Biochemist: The target is a DUF3225 domain-containing protein from Alphaproteobacteria: MDDIAEVKYCEQQLREAILHSDVTQLDRLLSDGLIFINQDGARLSKADDIAAHRSDLLAIKTLSEKGECVIQRFGDTATVCLTTEVAGEYADQQFGGTFAYSRIWHQKDGRWQVLLAHCSAVNLTG

The starting design is a 73-residue minibinder: SLGLTNEEMERIVEEMKRILRPLGSRLTALQRAGDLSPAGRAELEEARRLFQDALREFRAFLLEYLERLREEQ

In silico complex, binder last:
């Protein structure tokens, strides 16, 4: 059974990098081939994500885990599924809500990076 | 963008930011107003389109500018 502790740590580092717009850490944690599909179905790259954080227009104010974070590891690959509460702004457009994230991490030469991420808005059942 | 200096590209980036912010603020205000009338919904849809179009153009230009800076290192 593969240990998931390294992936949990990587997820924590990613969260901190996003909250602080730490582009140096984002550059380390995101694969150059990253595909990110956002809540609108738009396909965004690592360069898109880094540029947004460097723009001074994006600020993630809160990013907290809600419910169970499911991590599965298959050797040098891991899948992560979690739900987050997010609040922030981009170019003074304020956004917030509950979002489901799926990420694929892959380890190469002892370094884990995100290869794929997908985000969907969650309709909470009333 | 062709033939522009880095200083000129930086000024365009800052101008695009200046244009984007009011569009983002307006979209937020309309979302919070929650006007479900046909006129209110049409106004929200237009504001969303304008913001998203401007943001797409900004993203493309910003990526070009940042790539140019990286090549000059």
């Amino acid at each position: 059974m593969d240990d998931i502790a390294e992936v949990k740590y990587c997820e924590q580092q990613l969260r901190e990098a996003i909250l602080h717009s730490d582009v140096t850490q984002l550059d380390r944690l995101l694969s150059d081939g990253l595909i990110f599909i956002n809540q609108d179905g738009a396909r965004l790259s690592k360069a898109d994500d880094i540029a947004a954080h460097r723009s001074d227009l994006l600020a993630i104010k809160t990013l907290s885990e809600k419910g169970e974070c499911v991590i599965q590891r298959f050797g040098d690959t891991a899948t992560v599924c979690l739900t987050t509460e997010v609040a922030g702004e981009y170019a003074d457009q304020q956004f917030g809500g509950t979002f489901a994230y799926s990420r694929i991490w892959h380890q190469k030469d002892g370094r884990w990076q995100v290869l794929l991420a997908h985000c969907s808005a969650v309709n909470l059942t009333g | 963008s062709l033939g522009l200096t880095n200083e000129e590209m930086e000024r365009i980036v800052e101008e695009m930011k200046r244009i984007l912010r009011p569009l983002g603020s307006r979209l937020t205000a309309l979302q919070r107003a929650g006007d479900l009338s046909p006129a209110g919904r049409a106004e929200l849809e237009e504001a969303r389109r304008l913001f998203q179009d401007a943001l797409r153009e900004f993203r493309a230009f910003l990526l070009e500018y940042l790539e140019r800076l990286r090549e000059e290192q």

Where do they meet?

Structural biologist: The binder's first helix lies against the target's Ser55, Leu57 and Asp92 through Gln94. Its second covers the target helix from Ala47 to Ser55 and reaches Leu57, Tyr90, Ala91 and Gln93. Every structure and change in binding here is computed, not measured.

Biochemist: The first mutant has glutamine in place of Leu27, which rests against the target's Gln93. Is that predicted to strengthen or weaken binding?

Structural biologist: To weaken it greatly. No reliable binding arrangement emerges. Leucine probably supplies nonpolar packing that an amide cannot.

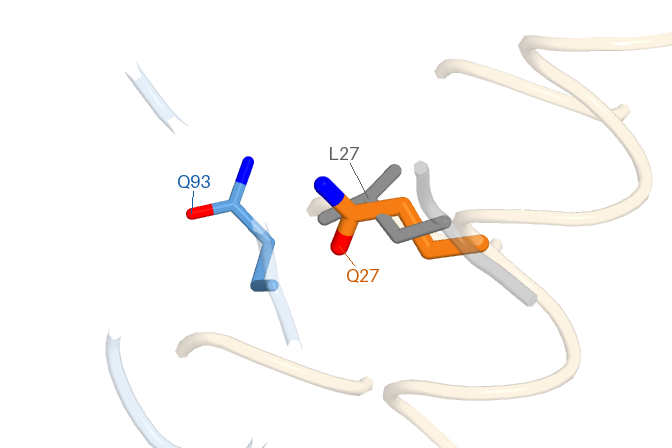
Glutamine in place of Leu27, overlaid on the earlier pose near target Gln93, with the old side chain gray, the new orange and target residues blue. These views use one predicted model apiece and draw its polar contacts as dashes; the text goes by what most predictions agree on, which may be fewer bonds.

Biochemist: Take lysine in place of Arg32, which hydrogen-bonds to target Gln94, and valine in place of Leu55, which touches target Tyr90. Is the binder stickier?

Structural biologist: Yes, predicted to be far stickier, and both edits enter the working design. Lysine keeps the hydrogen bond, and valine still meets Tyr90. The smaller valine may fit better against that ring, but either edit could be responsible.

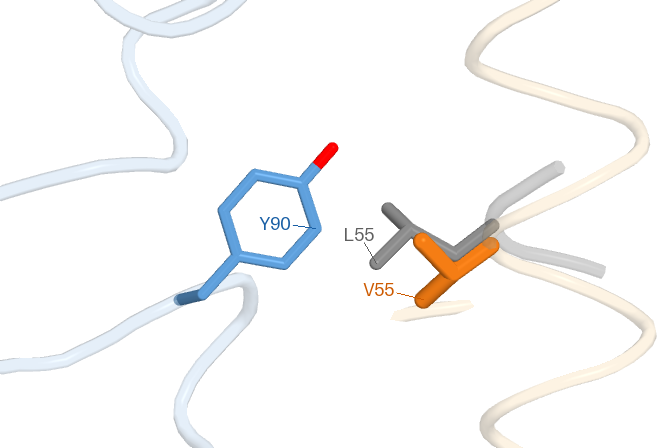
Valine in place of Leu55, beside target Tyr90.

Biochemist: Binder Gly24 and Ser25 only graze target Ala91, Asp92 and Gln93. With threonine and lysine in their respective places, does the mutant outperform the working design?

Structural biologist: No, it is predicted to underperform badly, with no dependable placement. There may be too little room for one or both larger side chains.

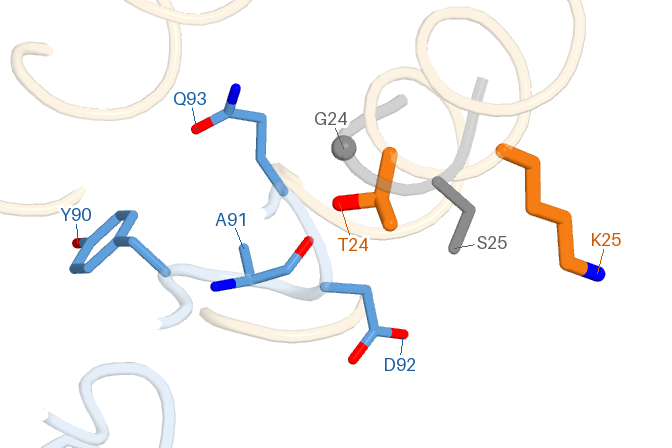
Threonine and lysine in place of Gly24 and Ser25, overlaid near target Tyr90 through Gln93.

Biochemist: Now glutamate in place of Gln31, which hydrogen-bonds to target Gln93, and tyrosine in place of Phe51, which contacts target Ala91 and Gln93. Does that reduce binding?

Structural biologist: Yes, predicted binding falls sharply. Glutamate keeps the hydrogen bond, while tyrosine touches Gln93 and bonds to Tyr90's backbone but leaves Ala91. Binder Ser25 gains a hydrogen bond to target Asp92, and binder Phe58 loses target Ser55. These contacts don't clearly explain the drop; added negative charge near Asp92 might contribute.

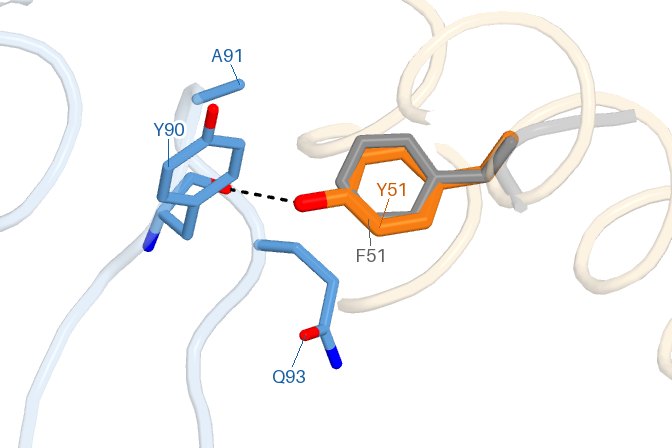
Tyrosine in place of Phe51, beside target Tyr90, Ala91 and Gln93.

Biochemist: True or false: glutamine in place of Phe58, which lies against target Ser55 and Leu57, would boost affinity.

Structural biologist: False; predicted affinity drops steeply, and the binder's position becomes uncertain. Leu57 probably needs the ring's hydrophobic cover.

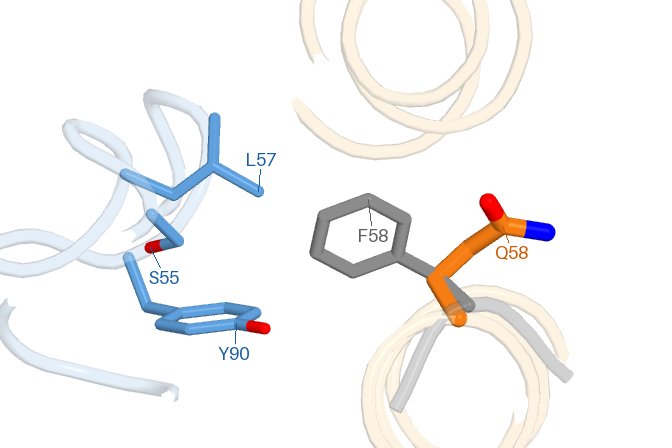
Glutamine in place of Phe58, overlaid near target Ser55, Leu57 and Tyr90.

Biochemist: Which way does binding move with histidine in place of Arg21, the salt-bridge partner of target Asp92, and asparagine in place of Phe51, over target Ala91 and Gln93?

Structural biologist: Far downward in the prediction, with no convincing complex. Short, mostly neutral histidine is unlikely to keep the bridge, and asparagine lacks the ring's surface. Either could matter.

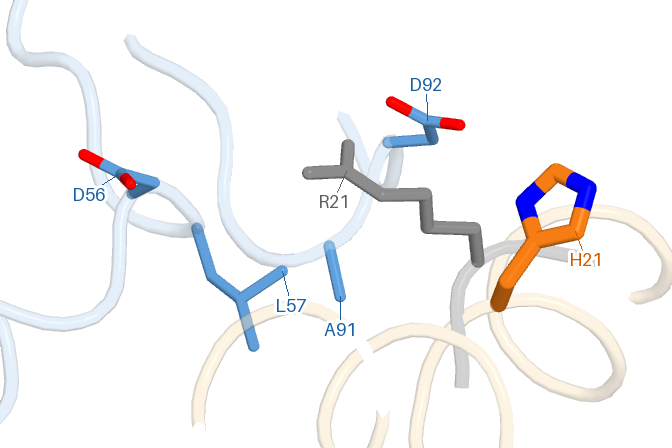
Histidine in place of Arg21, overlaid near target Asp56, Leu57, Ala91 and Asp92.

Biochemist: Consider serine in place of Gln31 and valine in place of Phe51, both neighbors of target Gln93. Is binding predicted to strengthen or weaken?

Structural biologist: To weaken greatly, leaving the new contacts unclear. Serine may be too short for the hydrogen bond, and valine too small to replace the ring.

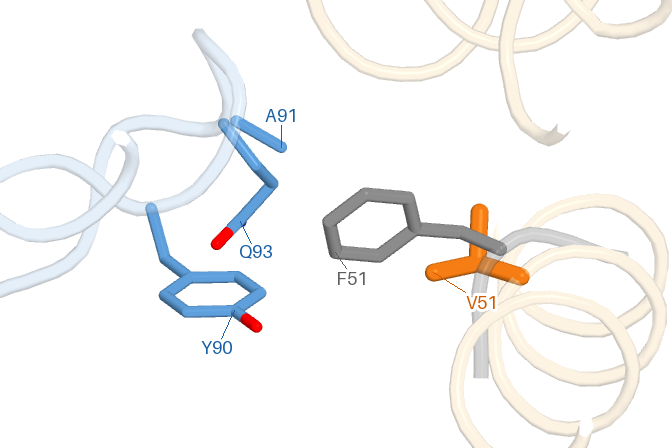
Valine in place of Phe51, overlaid near target Tyr90, Ala91 and Gln93.

Biochemist: Binder Lys17 hydrogen-bonds to the backbone of target Ser55 and leans on Leu57. Does leucine in its place make the binder stickier?

Structural biologist: No, much less sticky as modelled, without a trustworthy pose. Leucine is greasy enough to pack, but its side chain cannot donate that hydrogen bond, which probably matters.

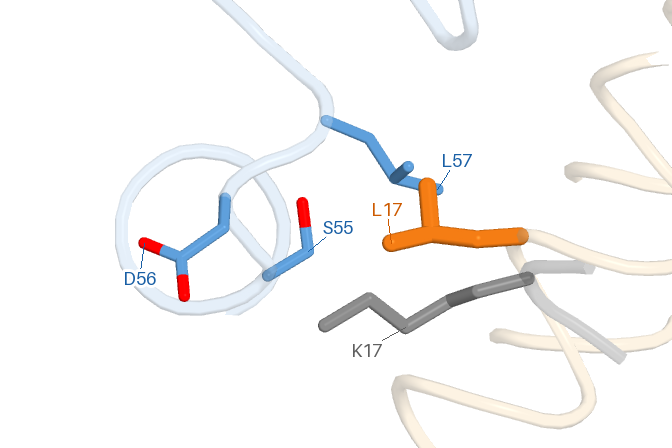
Leucine in place of Lys17, overlaid near target Ser55, Asp56 and Leu57.

Biochemist: Does isoleucine in place of Lys32, which hydrogen-bonds to target Gln94, outperform the working design?

Structural biologist: No, it is expected to bind far worse, and it cannot be placed reliably. Gln94's amide seems to want a long, polar partner.

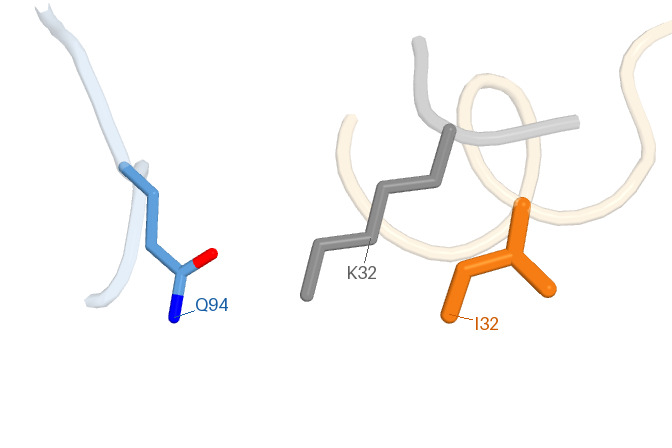
Isoleucine in place of Lys32, overlaid near target Gln94.

Biochemist: Next, threonine in place of Ser25, which skims target Ala91 through Gln93, and glutamate in place of Leu66, which touches target Ala51 and Arg54. Does that reduce binding?

Structural biologist: No, predicted binding holds about level, and the working design stays unchanged. Threonine still makes little contact. Glutamate meets target Ile50 and Ala51 and forms a salt bridge with Arg54. Binder Leu20 gains target Ala91, but binder Phe58 and Leu62 lose target Ser55, and Leu62 also loses Ala51. Gains and losses may cancel.

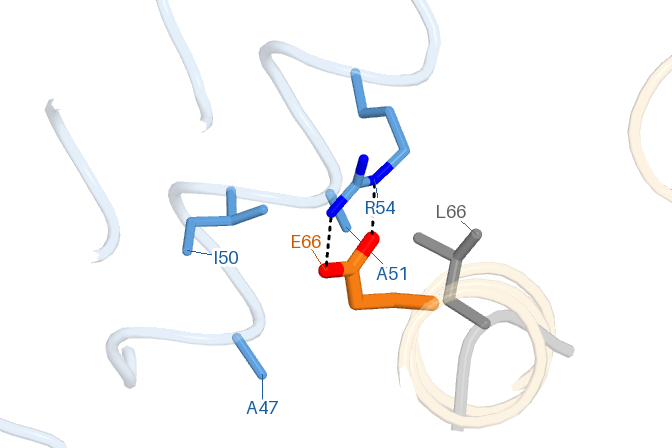
Glutamate in place of Leu66, beside target Ala47, Ile50, Ala51 and Arg54.

Biochemist: True or false: affinity would rise with arginine in place of Lys32, bonded to target Gln94, and arginine in place of Leu66, against target Ala51 and Arg54.

Structural biologist: False; computed affinity falls a long way, with no settled pose. Arginine at 66 may repel target Arg54, though restoring the original arginine at 32 could also cost something.

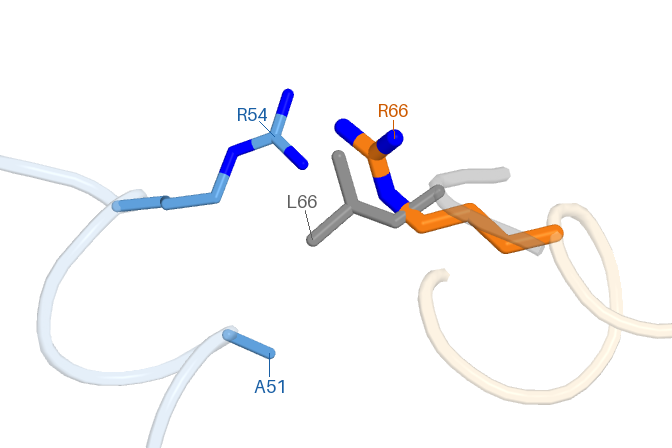
Arginine in place of Leu66, overlaid near target Ala51 and Arg54.

Biochemist: Binder Leu27 and Phe51 both press against target Gln93, and Phe51 also against Ala91. Where does binding go with arginine in place of each?

Structural biologist: Steeply downward, as predicted, and no credible complex forms. Two positive charges probably suit this closely packed patch poorly.

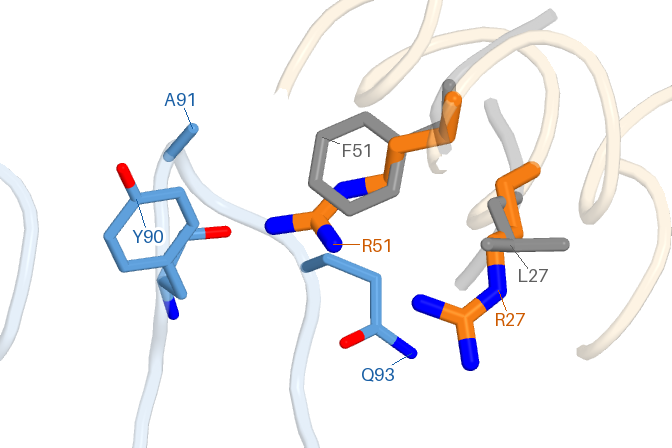
Arginines in place of Leu27 and Phe51, overlaid near target Tyr90, Ala91 and Gln93.

Biochemist: What about phenylalanine in place of Val55, beside target Tyr90, and asparagine in place of Leu63, against target Ala47 and Asp48? Stronger or weaker?

Structural biologist: Predicted to be much weaker, with the arrangement in doubt. The ring could crowd Tyr90, or asparagine could give up nonpolar packing on the target helix.

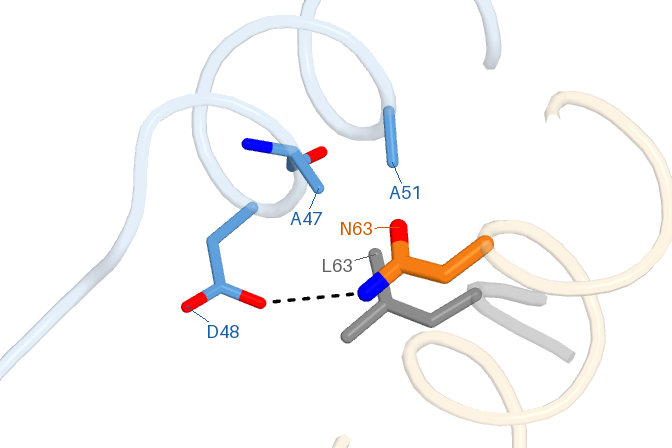
Asparagine in place of Leu63, near target Ala47, Asp48 and Ala51.

Biochemist: Is the binder stickier with histidine in place of Ser25, at the fringe of target Ala91 through Gln93, and arginine in place of Phe58, over target Ser55 and Leu57?

Structural biologist: No, predicted to be far less sticky, with no firm placement. As with glutamine at 58, lost hydrophobic cover is a plausible cause, although histidine may contribute.

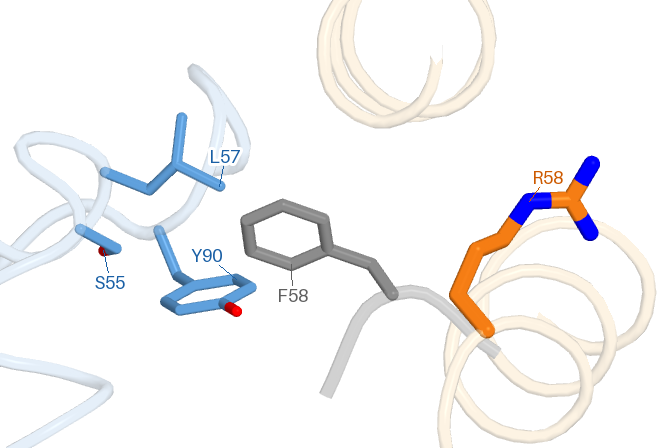
Arginine in place of Phe58, overlaid near target Ser55, Leu57 and Tyr90.

Biochemist: Does histidine in place of Leu62, which contacts target Ala51 and Ser55, outperform the working design?

Structural biologist: Yes, it is predicted to bind better, and the edit joins the working design. Histidine touches the same residues, while binder Leu63 loses target Asp48. A polar ring may suit Ser55's surroundings, but the contacts alone don't explain the gain.

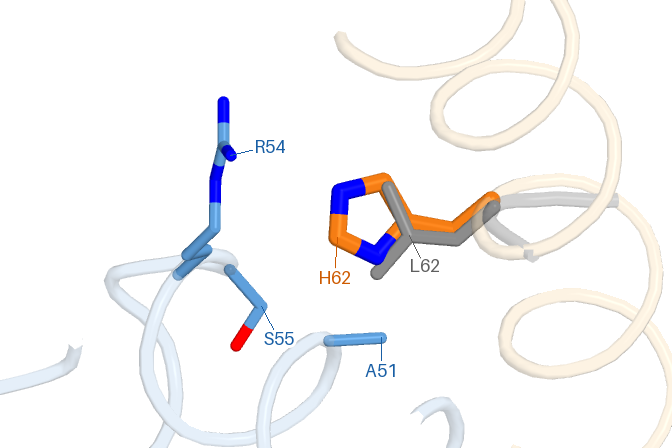
Histidine in place of Leu62, beside target Ala51, Arg54 and Ser55.

Biochemist: Take tryptophan in place of Lys17, which engages target Ser55's backbone and Leu57, and leucine in place of Gly24, which brushes target Ala91 through Gln93. Does that reduce binding?

Structural biologist: Yes, modelled binding is heavily reduced, and the pose is unreliable. Tryptophan may miss lysine's hydrogen bond, and leucine may not fit where glycine does.

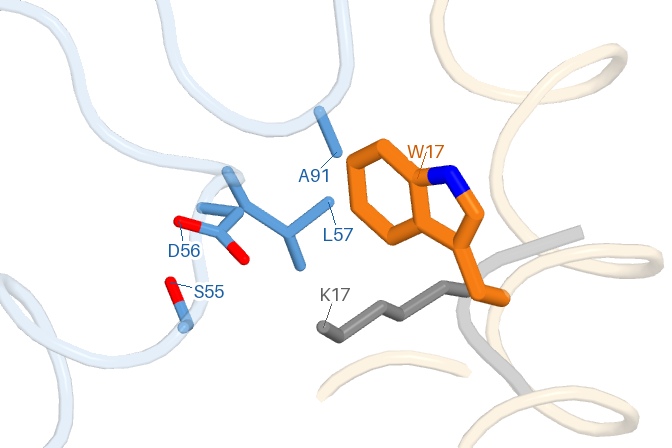
Tryptophan in place of Lys17, overlaid near target Ser55, Asp56, Leu57 and Ala91.

Biochemist: Which design comes out best overall?

Structural biologist: The one with lysine in place of Arg32, valine in place of Leu55 and histidine in place of Leu62. It is predicted to bind far better than the start, with a confidently modelled interface. Its sequence is: SLGLTNEEMERIVEEMKRILRPLGSRLTALQKAGDLSPAGRAELEEARRLFQDAVREFRAFHLEYLERLREEQ

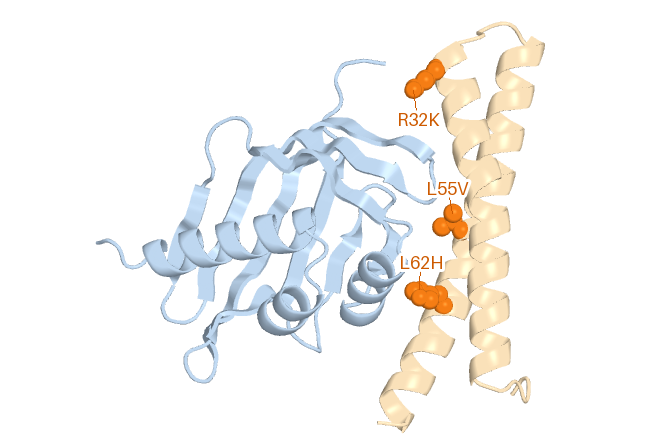
The final complex, with the target pale blue, the binder pale orange and side chains that differ from the start as orange spheres.

Biochemist: So what does this target want from a binder?

Structural biologist: On the binder's first helix, the predictions favor long polar side chains: Lys17 for target Ser55's backbone, Arg21 for Asp92 and Asp56's backbone, Gln31 for Gln93 and Lys32 for Gln94. Binder Leu27 adds nonpolar packing, and Thr28, never varied, bonds to target Gln94's backbone.

On the second helix, they favor phenylalanines at 51 and 58, compact valine at 55 against target Tyr90, and histidine at 62 with leucine at 63 along the target helix. Position 66 takes leucine, or glutamate when paired with threonine at 25.

Single edits support the choices at 17, 27, 32, 58 and 62; the others tested rest on paired edits. The predictions argue against aliphatic residues at 17 or 32 and polar ones at 27 or 58. More tentatively, they disfavor bulk at 24 or 55, replacing Phe51, and positive charge facing the target's Arg54.